# Side-chain edits in a nanobody designed against translation initiation factor IF-2

The target was translation initiation factor IF-2 from a marine sediment metagenome, possibly a single domain of it. The site comprised a face of β-strands and adjoining loops, mixing aromatic, small and charged residues.

Target sequence: MGIRHYNIIYNLVDDVDKALKGMLEPSYVEVIDGRAEVRAIFSAGRKEKAAGVHVTEGKATRGVSTRLRRGEQVVVESVVSSLRRFKDNVKEVSAGYECGVVIEDFNEFQVGDILEFFRREKAS

Starting nanobody (VHH, 120 residues): QVKLQQSGGGLVQPGGSLRLSCAASESFGFFTLRGWYRQAPGNQRELVATIYFSGNTDYADSVKGRFTISRDNAKNTVYLQMNNLEPGDTAVYYCNLKRFVNFWDENDYWGQGTQVTVSS

A model of the two together, with the target as the first chain:
Amino acid sequence: MGIRHYNIIYNLVDDVDKALKGMLEPSYVEVIDGRAEVRAIFSAGRKEKAAGVHVTEGKATRGVSTRLRRGEQVVVESVVSSLRRFKDNVKEVSAGYECGVVIEDFNEFQVGDILEFFRREKAS
Amino acid sequence: QVKLQQSGGGLVQPGGSLRLSCAASESFGFFTLRGWYRQAPGNQRELVATIYFSGNTDYADSVKGRFTISRDNAKNTVYLQMNNLEPGDTAVYYCNLKRFVNFWDENDYWGQGTQVTVSS
Repeated sequence: MGIRHYNIIYNLVDDVDKALKGMLEPSYVEVIDGRAEVRAIFSAGRKEKAAGVHVTEGKATRGVSTRLRRGEQVVVESVVSSLRRFKDNVKEVSAGYECGVVIEDFNEFQVGDILEFFRREKAS
Repeated sequence: QVKLQQSGGGLVQPGGSLRLSCAASESFGFFTLRGWYRQAPGNQRELVATIYFSGNTDYADSVKGRFTISRDNAKNTVYLQMNNLEPGDTAVYYCNLKRFVNFWDENDYWGQGTQVTVSS
């Protein structure tokens, strides 16, 4: 492991400035990758449920953050843990297609729920 | 107990056209997949065309631009319009329906098969 020697006074001032900017402004913004509507609820295990969804905008992606909306309320924010199209375990599904979605530690889907798929990116 | 009844097919000269039909015994909703497969003698059955519940379609590279899958939901029927047929399209054509049972499993249903022969 290499150890970097800073000019202590200059680097300390720079580090404090970065910390203050992070406290005053968000360093990240949400980017919405897609949306899907829950059209059915399927079994995914003994007590696990999957949402059968139709992707309406953009794409659904395995491993990204997801927000479930029921009307105007956010019911849960979590992560897409599994994404399938029939036999195929897939990384992503584009708008216009159907797929099964499992959300980490959440099973209480209702038909009509909207899933938003999003990432957080640095605002710079 | 879903039943798929195929019709169409036959013998045609190169460059000719045929239309295959596949009627399902029951109406189908979301999370179904309808498709056409073909199998030539000595070969594995291969996917030819797929239509999703949304109406989106996919095709094997060998048939793109020549074949069109379509459907009539009122008749529970899918079609395969085959234009500009080549001797390499000679095969038994099977329609297929897949339907989710749960997240891990689906049922497959198959039509009886229809011979298409393109004479050289």

All structures and binding effects below were computed rather than measured. Numbering is sequential along each chain and follows no antibody scheme.

Initially, the binder's CDR1 lay against target R39, F42 and F86, CDR2 against R85 and G96 to E98, and CDR3 against F42 to A44, R84 and F86, among other residues. Each trial was made on, and compared with, the best design so far, called the working design.

## 1. F100A

F100A likely favored complex formation and was carried forward. In CDR3, the phenylalanine had touched target F42 and F86, whereas alanine reached only F42. The lost contact did not explain the gain, although the ring may have been too bulky here.

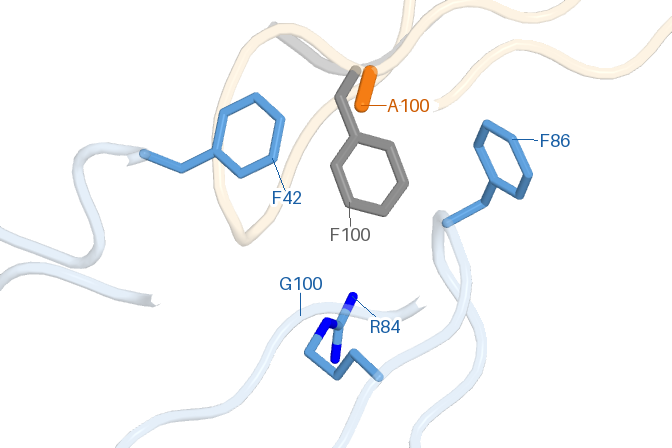
F100A beside target F42, R84 and F86, with the old side chain gray, the new one orange and target residues blue. Only one of the repeated predictions is pictured each time, with dashes for its possible hydrogen bonds; a bond that most other predictions lack is treated as absent in the text.

## 2. F31L

In the model, F31L weakened the interface, and it was discarded. In CDR1, F31 had covered a patch of target R39, A40, F42, G52, V53 and E98, with a backbone hydrogen bond to E98. Leucine kept only the packing against F42 and E98. Binder F30 took over part of the patch, apparently without making up the loss.

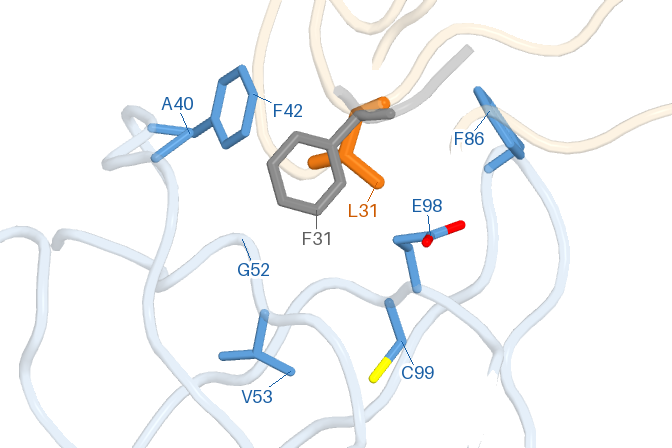
F31L with target A40, F42, G52, V53 and E98.

## 3. F31W

For F31W, the predicted consequence was worse binding, so F31 stayed. Tryptophan lay against target F42, F86, C99 and G100, leaving G52, V53 and E98 to binder F30. The larger ring probably could not sit where phenylalanine had.

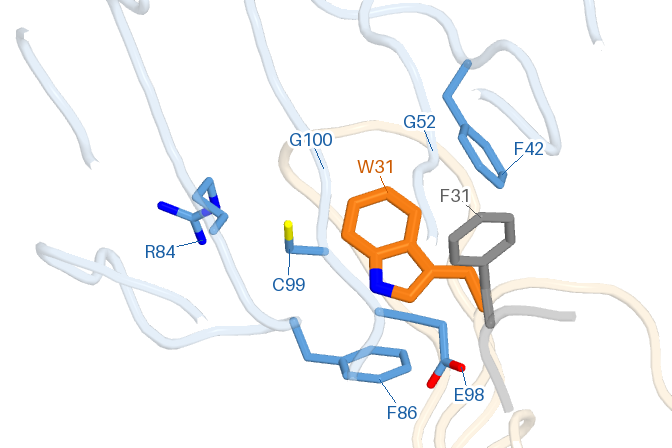
F31W with target F42, F86, C99 and G100.

## 4. Y52V

The Y52V change was computed to be roughly neutral for binding and was not adopted. Both side chains at this CDR2 position rested on target Y97. Binder S54 gained a hydrogen bond to target E98 as binder F31 lost its own. The aromatic ring seemed dispensable in this setting.

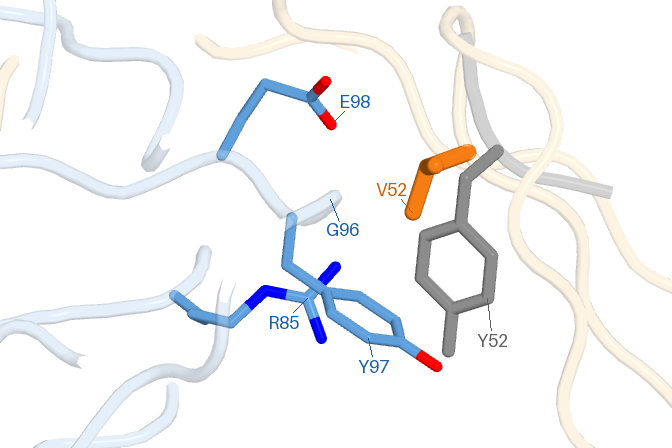
Y52V with target R85, Y97 and E98.

## 5. F30D/N56H/F103L

When F30D/N56H/F103L was introduced, predicted binding was greatly weakened, and the edits were dropped. In CDR1, D30 replaced packing against target R39 with a salt bridge, but approached the like-charged target E98. In CDR2, H56 lost asparagine's hydrogen bond to the target G96 backbone. In CDR3, L103 no longer reached target S82 and V102. This trial could not separate these effects.

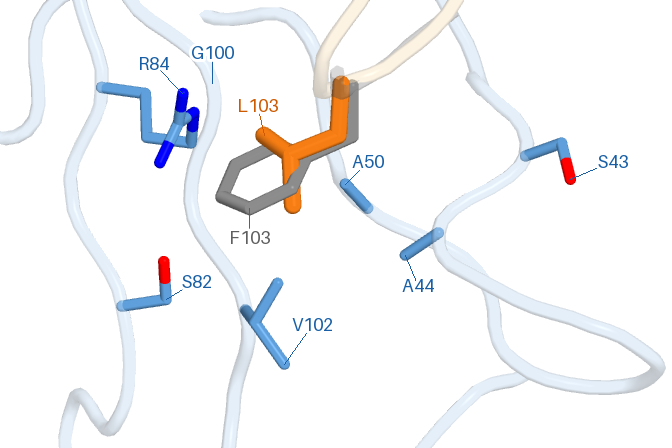
F103L with target S43, S82, R84 and V102.

## 6. L33N/R99Y/F103M

Relative to the working design, L33N/R99Y/F103M made the modelled interaction much weaker and was rejected. Binder L33 in CDR1 had leaned on target F86, R99 in CDR3 had grazed it, and F103 had nestled among target A44, A50, S82, R84, G100 and V102. The variant could not be placed reliably, so its contacts were unknown.

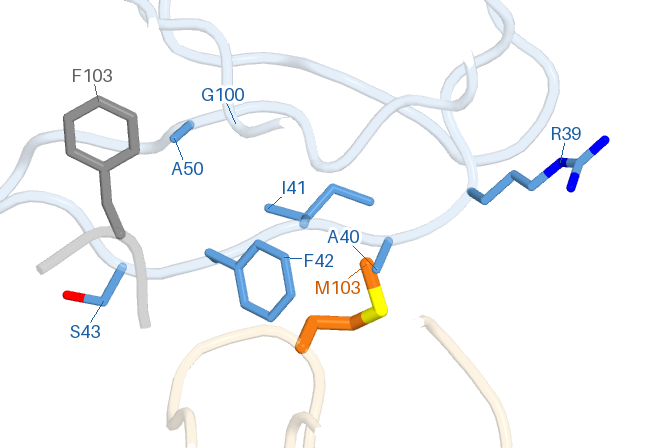
F103M, overlaid on the earlier design's pose, with target F42, S43, A50 and G100.

## 7. F31R

F31R likely disfavored complex formation strongly and was not kept. No dependable binding geometry emerged. A flexible, charged side chain plausibly suited the largely nonpolar patch around target A40, F42 and V53 poorly, even with target E98 nearby.

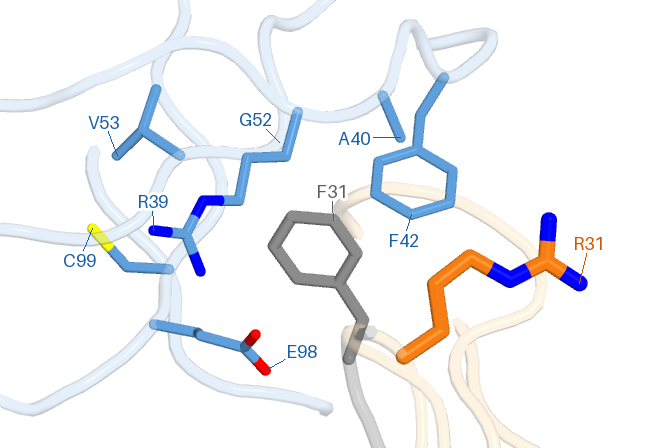
F31R, overlaid on the earlier design's pose, with target R39, F42, V53 and E98.

## 8. L33V/N102K/F103L

The model indicated that L33V/N102K/F103L greatly weakened the interface, and the edits were discarded. They shortened the side chain against target F86, put a charge where CDR3 had met target S43, and removed the ring of binder F103. With the variant's placement uncertain, the cause remained unresolved.

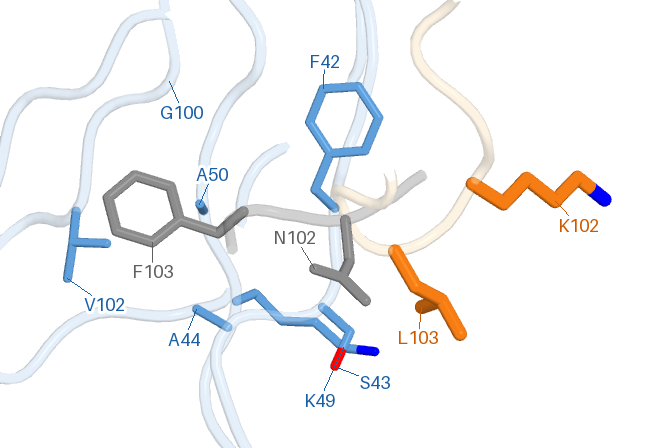
F103L and N102K, overlaid on the earlier design's pose, with target S43, A44, A50 and V102.

## 9. F53Y/S54N/R99F

For F53Y/S54N/R99F, predicted binding worsened sharply, and the working design stood. In CDR2, Y53 lost a marginal contact with target E98, while N54 touched E98 and preserved the hydrogen bond to the target G96 backbone. Binder F99, like arginine, only brushed target F86. The larger cost may have been indirect, since binder F31 withdrew from target R39, A40 and V53.

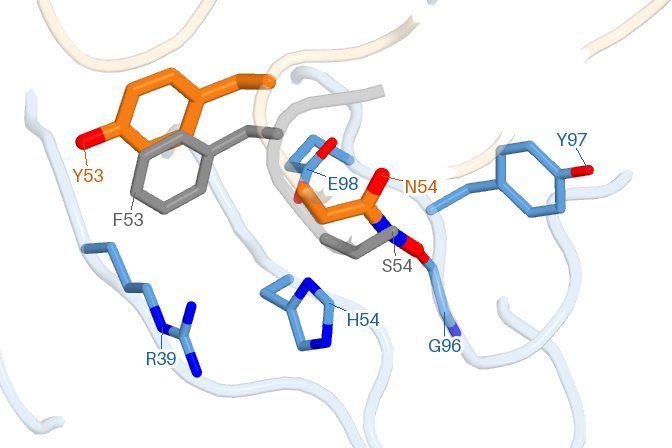
S54N and F53Y with target H54, G96, Y97 and E98.

## 10. F30D/L33Y/F53K

The F30D/L33Y/F53K change was predicted to hurt binding severely and was rejected. It put charges in place of rings near target R39 and E98 and enlarged the side chain against target F86. Although the charges looked complementary, no trustworthy complex emerged to show any pairing.

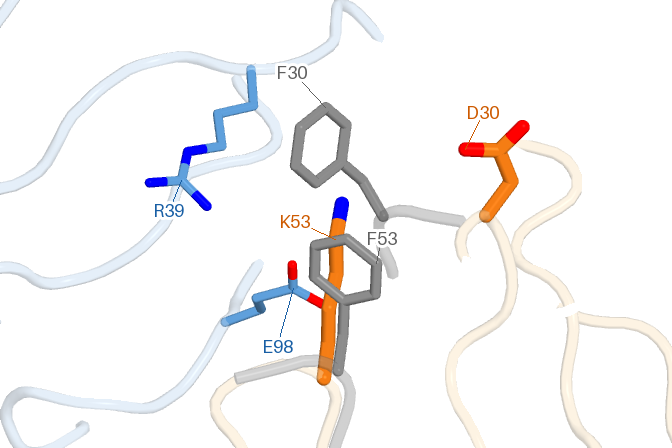
F30D and F53K, overlaid on the earlier design's pose, with target R39 and E98.

## 11. F103L

When F103L alone was introduced, computed binding was greatly weakened, so F103 stayed. Leucine preserved the backbone hydrogen bonds to target S43 and R84 but fell short of S82 and V102. Binder F31 also lost target R39, A40 and V53. The phenyl ring apparently filled this pocket as leucine could not, which may have contributed to trials 5 and 8.

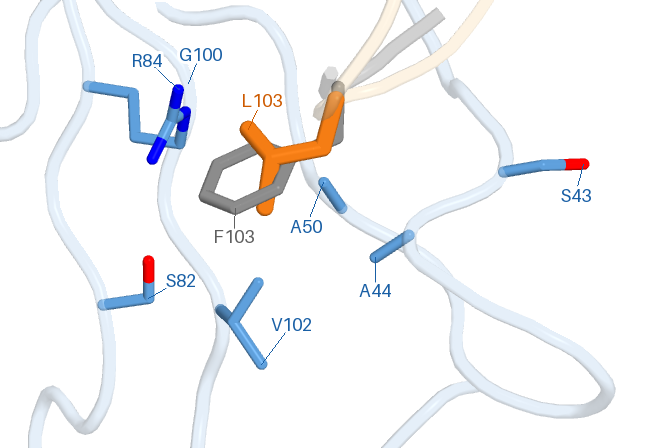
F103L with target A44, A50, S82, R84 and V102.

## 12. K98E/N102T/F103Y

Relative to the working design, K98E/N102T/F103Y made the predicted interaction far weaker and was dropped. These CDR3 edits reversed a charge beside target F86, added branching beside target S43, and gave the pocket-filling ring a hydroxyl. Burying a hydroxyl can be costly, but without a reliable structure or separate tests, no single edit could be blamed.

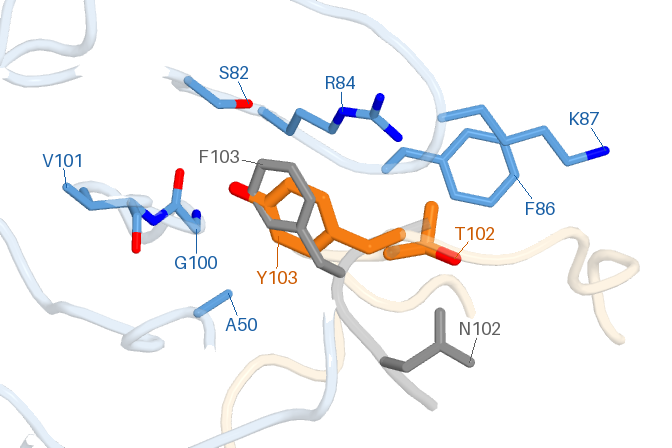
F103Y and N102T with target A50, S82, R84 and G100.

## 13. N56A

N56A likely favored complex formation and joined the working design. Alanine gave up the hydrogen bond to the target G96 backbone but stayed against Y97. Binder F30 gained target H54 and E98, and binder Y52 gained target F86. The smaller side chain may have let the loops settle more closely.

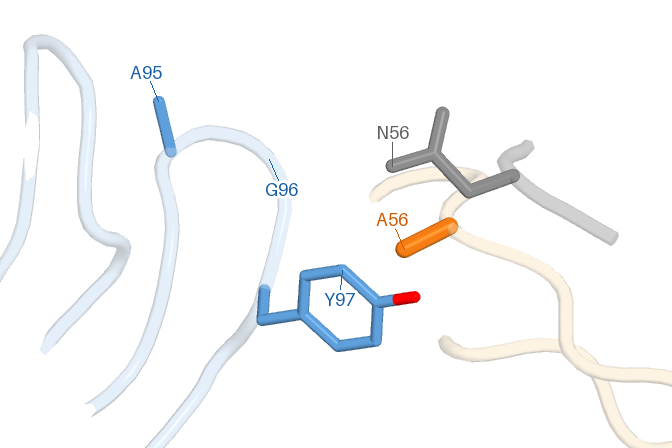
N56A with target A95, G96 and Y97.

## 14. A100S

In the model, A100S weakened the interface, so alanine remained. Serine still touched target F42, but binder F30 lost target H54 and E98, and binder F31 lost its backbone hydrogen bond to E98. Together with trial 1, this suggested a preference for a small, nonpolar side chain here.

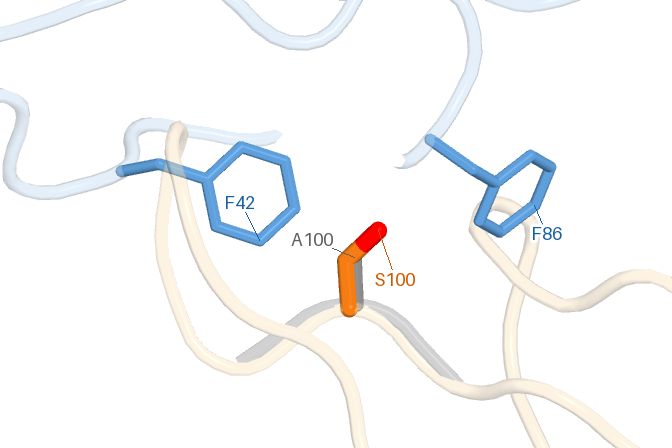
A100S with target F42 and F86.

## 15. F53Y/S54A/W104Y

With F53Y/S54A/W104Y, predicted binding roughly held, and the edits were not adopted. Binder Y53 and A54 lost hydrogen bonds to target E98, and A54 also lost the bond to target G96. In CDR3, Y104 kept tryptophan's packing against target A44 and R84 without its hydrogen bond to the A44 backbone. These bonds perhaps added little over bonds to water.

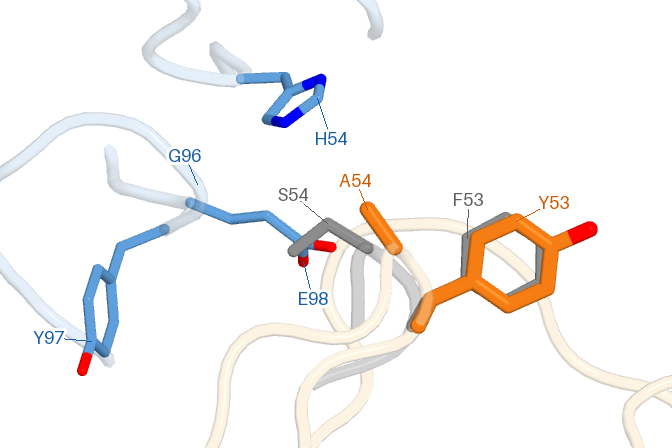
S54A and F53Y with target H54, G96 and E98.

## 16. L33A

The L33A change was computed to hurt binding badly, and the variant was discarded. Leucine had rested against target F86, whereas the alanine variant had no reliable placement. In this background, the longer side chain may have helped seat CDR1.

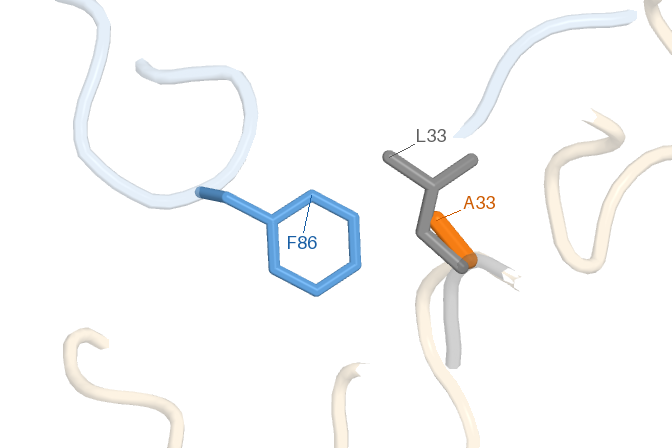
L33A, overlaid on the earlier design's pose, with target F86.

## 17. F31G/L33A/W104Y

When F31G/L33A/W104Y was introduced, predicted binding improved, and all three edits were carried forward. Binder G31 only skimmed target F42 and F86, but binder F30 moved onto target A40, F42 and G52, where F31 had been. Binder A33 still met target F86, and Y104 met target A44 and R84. Some contacts with target H54 and E98 were lost.

Glycine's flexibility may have let CDR1 rearrange around F30 and accommodate the alanine that had been so costly alone. The gain could be credited only to the combination.

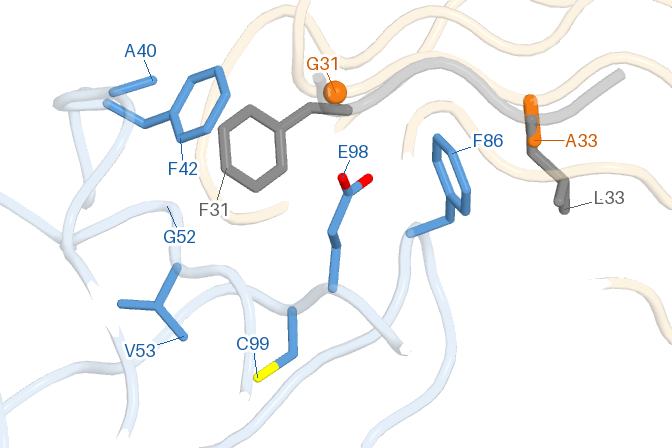
F31G and L33A with target A40, F42, G52 and F86.

## 18. G31K/D58Q/Y104V

Relative to the working design, G31K/D58Q/Y104V made the expected interaction much weaker and was rejected. In CDR2, D58 had formed a salt bridge with target R85 and a hydrogen bond to Y97. The edits removed that charge, replaced the CDR1 glycine with a long cation, and took away the ring against target A44 and R84. No credible structure was available to distinguish these effects.

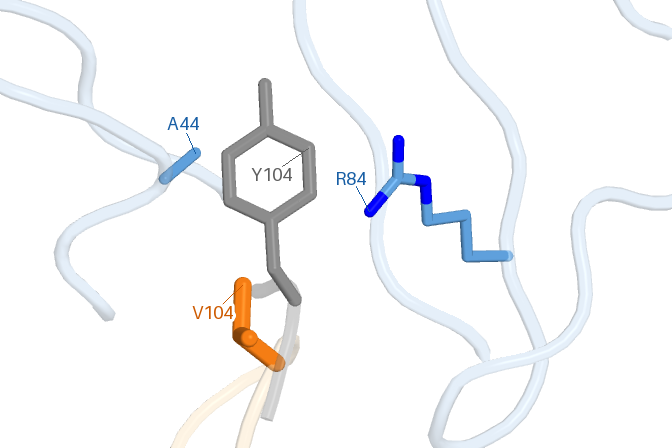
Y104V with target A44 and R84.

## Final design and the target's preferences

The best design was that of trial 17, carrying F31G/L33A/N56A/F100A/W104Y. It was predicted to bind far better than the start, with a confidently modelled interface.

Final sequence: QVKLQQSGGGLVQPGGSLRLSCAASESFGFGTARGWYRQAPGNQRELVATIYFSGATDYADSVKGRFTISRDNAKNTVYLQMNNLEPGDTAVYYCNLKRAVNFYDENDYWGQGTQVTVSS

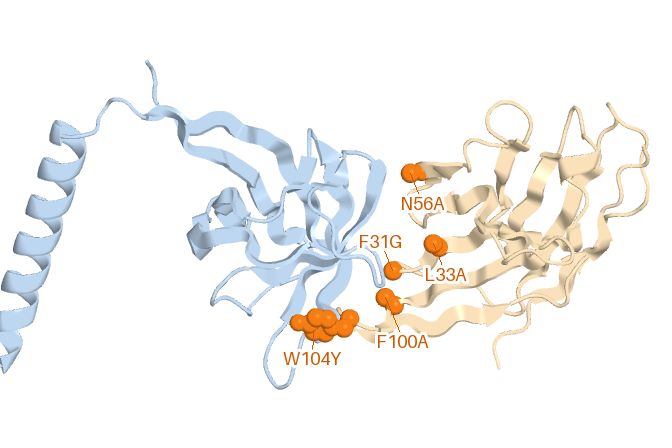
The final complex, with the target pale blue, the binder pale orange and side chains that differ from the start as orange spheres.

The predictions favored two aromatic anchors. Binder F103 filled the pocket lined by target A50, S82, R84 and V102 while its backbone paired with target S43. A CDR1 phenylalanine, first F31 and finally F30 beside a glycine, covered target A40, F42, G52 and V53.

Around these anchors, alanine was favored at binder positions 56 and 100, against target Y97 and F42 respectively. Tryptophan or tyrosine served at binder position 104. Binder D58 complemented target R85, although its contribution was never isolated.

The predictions argued against leucine at binder position 103, phenylalanine or serine at 100, and leucine, tryptophan or arginine at 31. Shortening binder L33 to alanine was disfavored alone and was accommodated only alongside F31G/W104Y.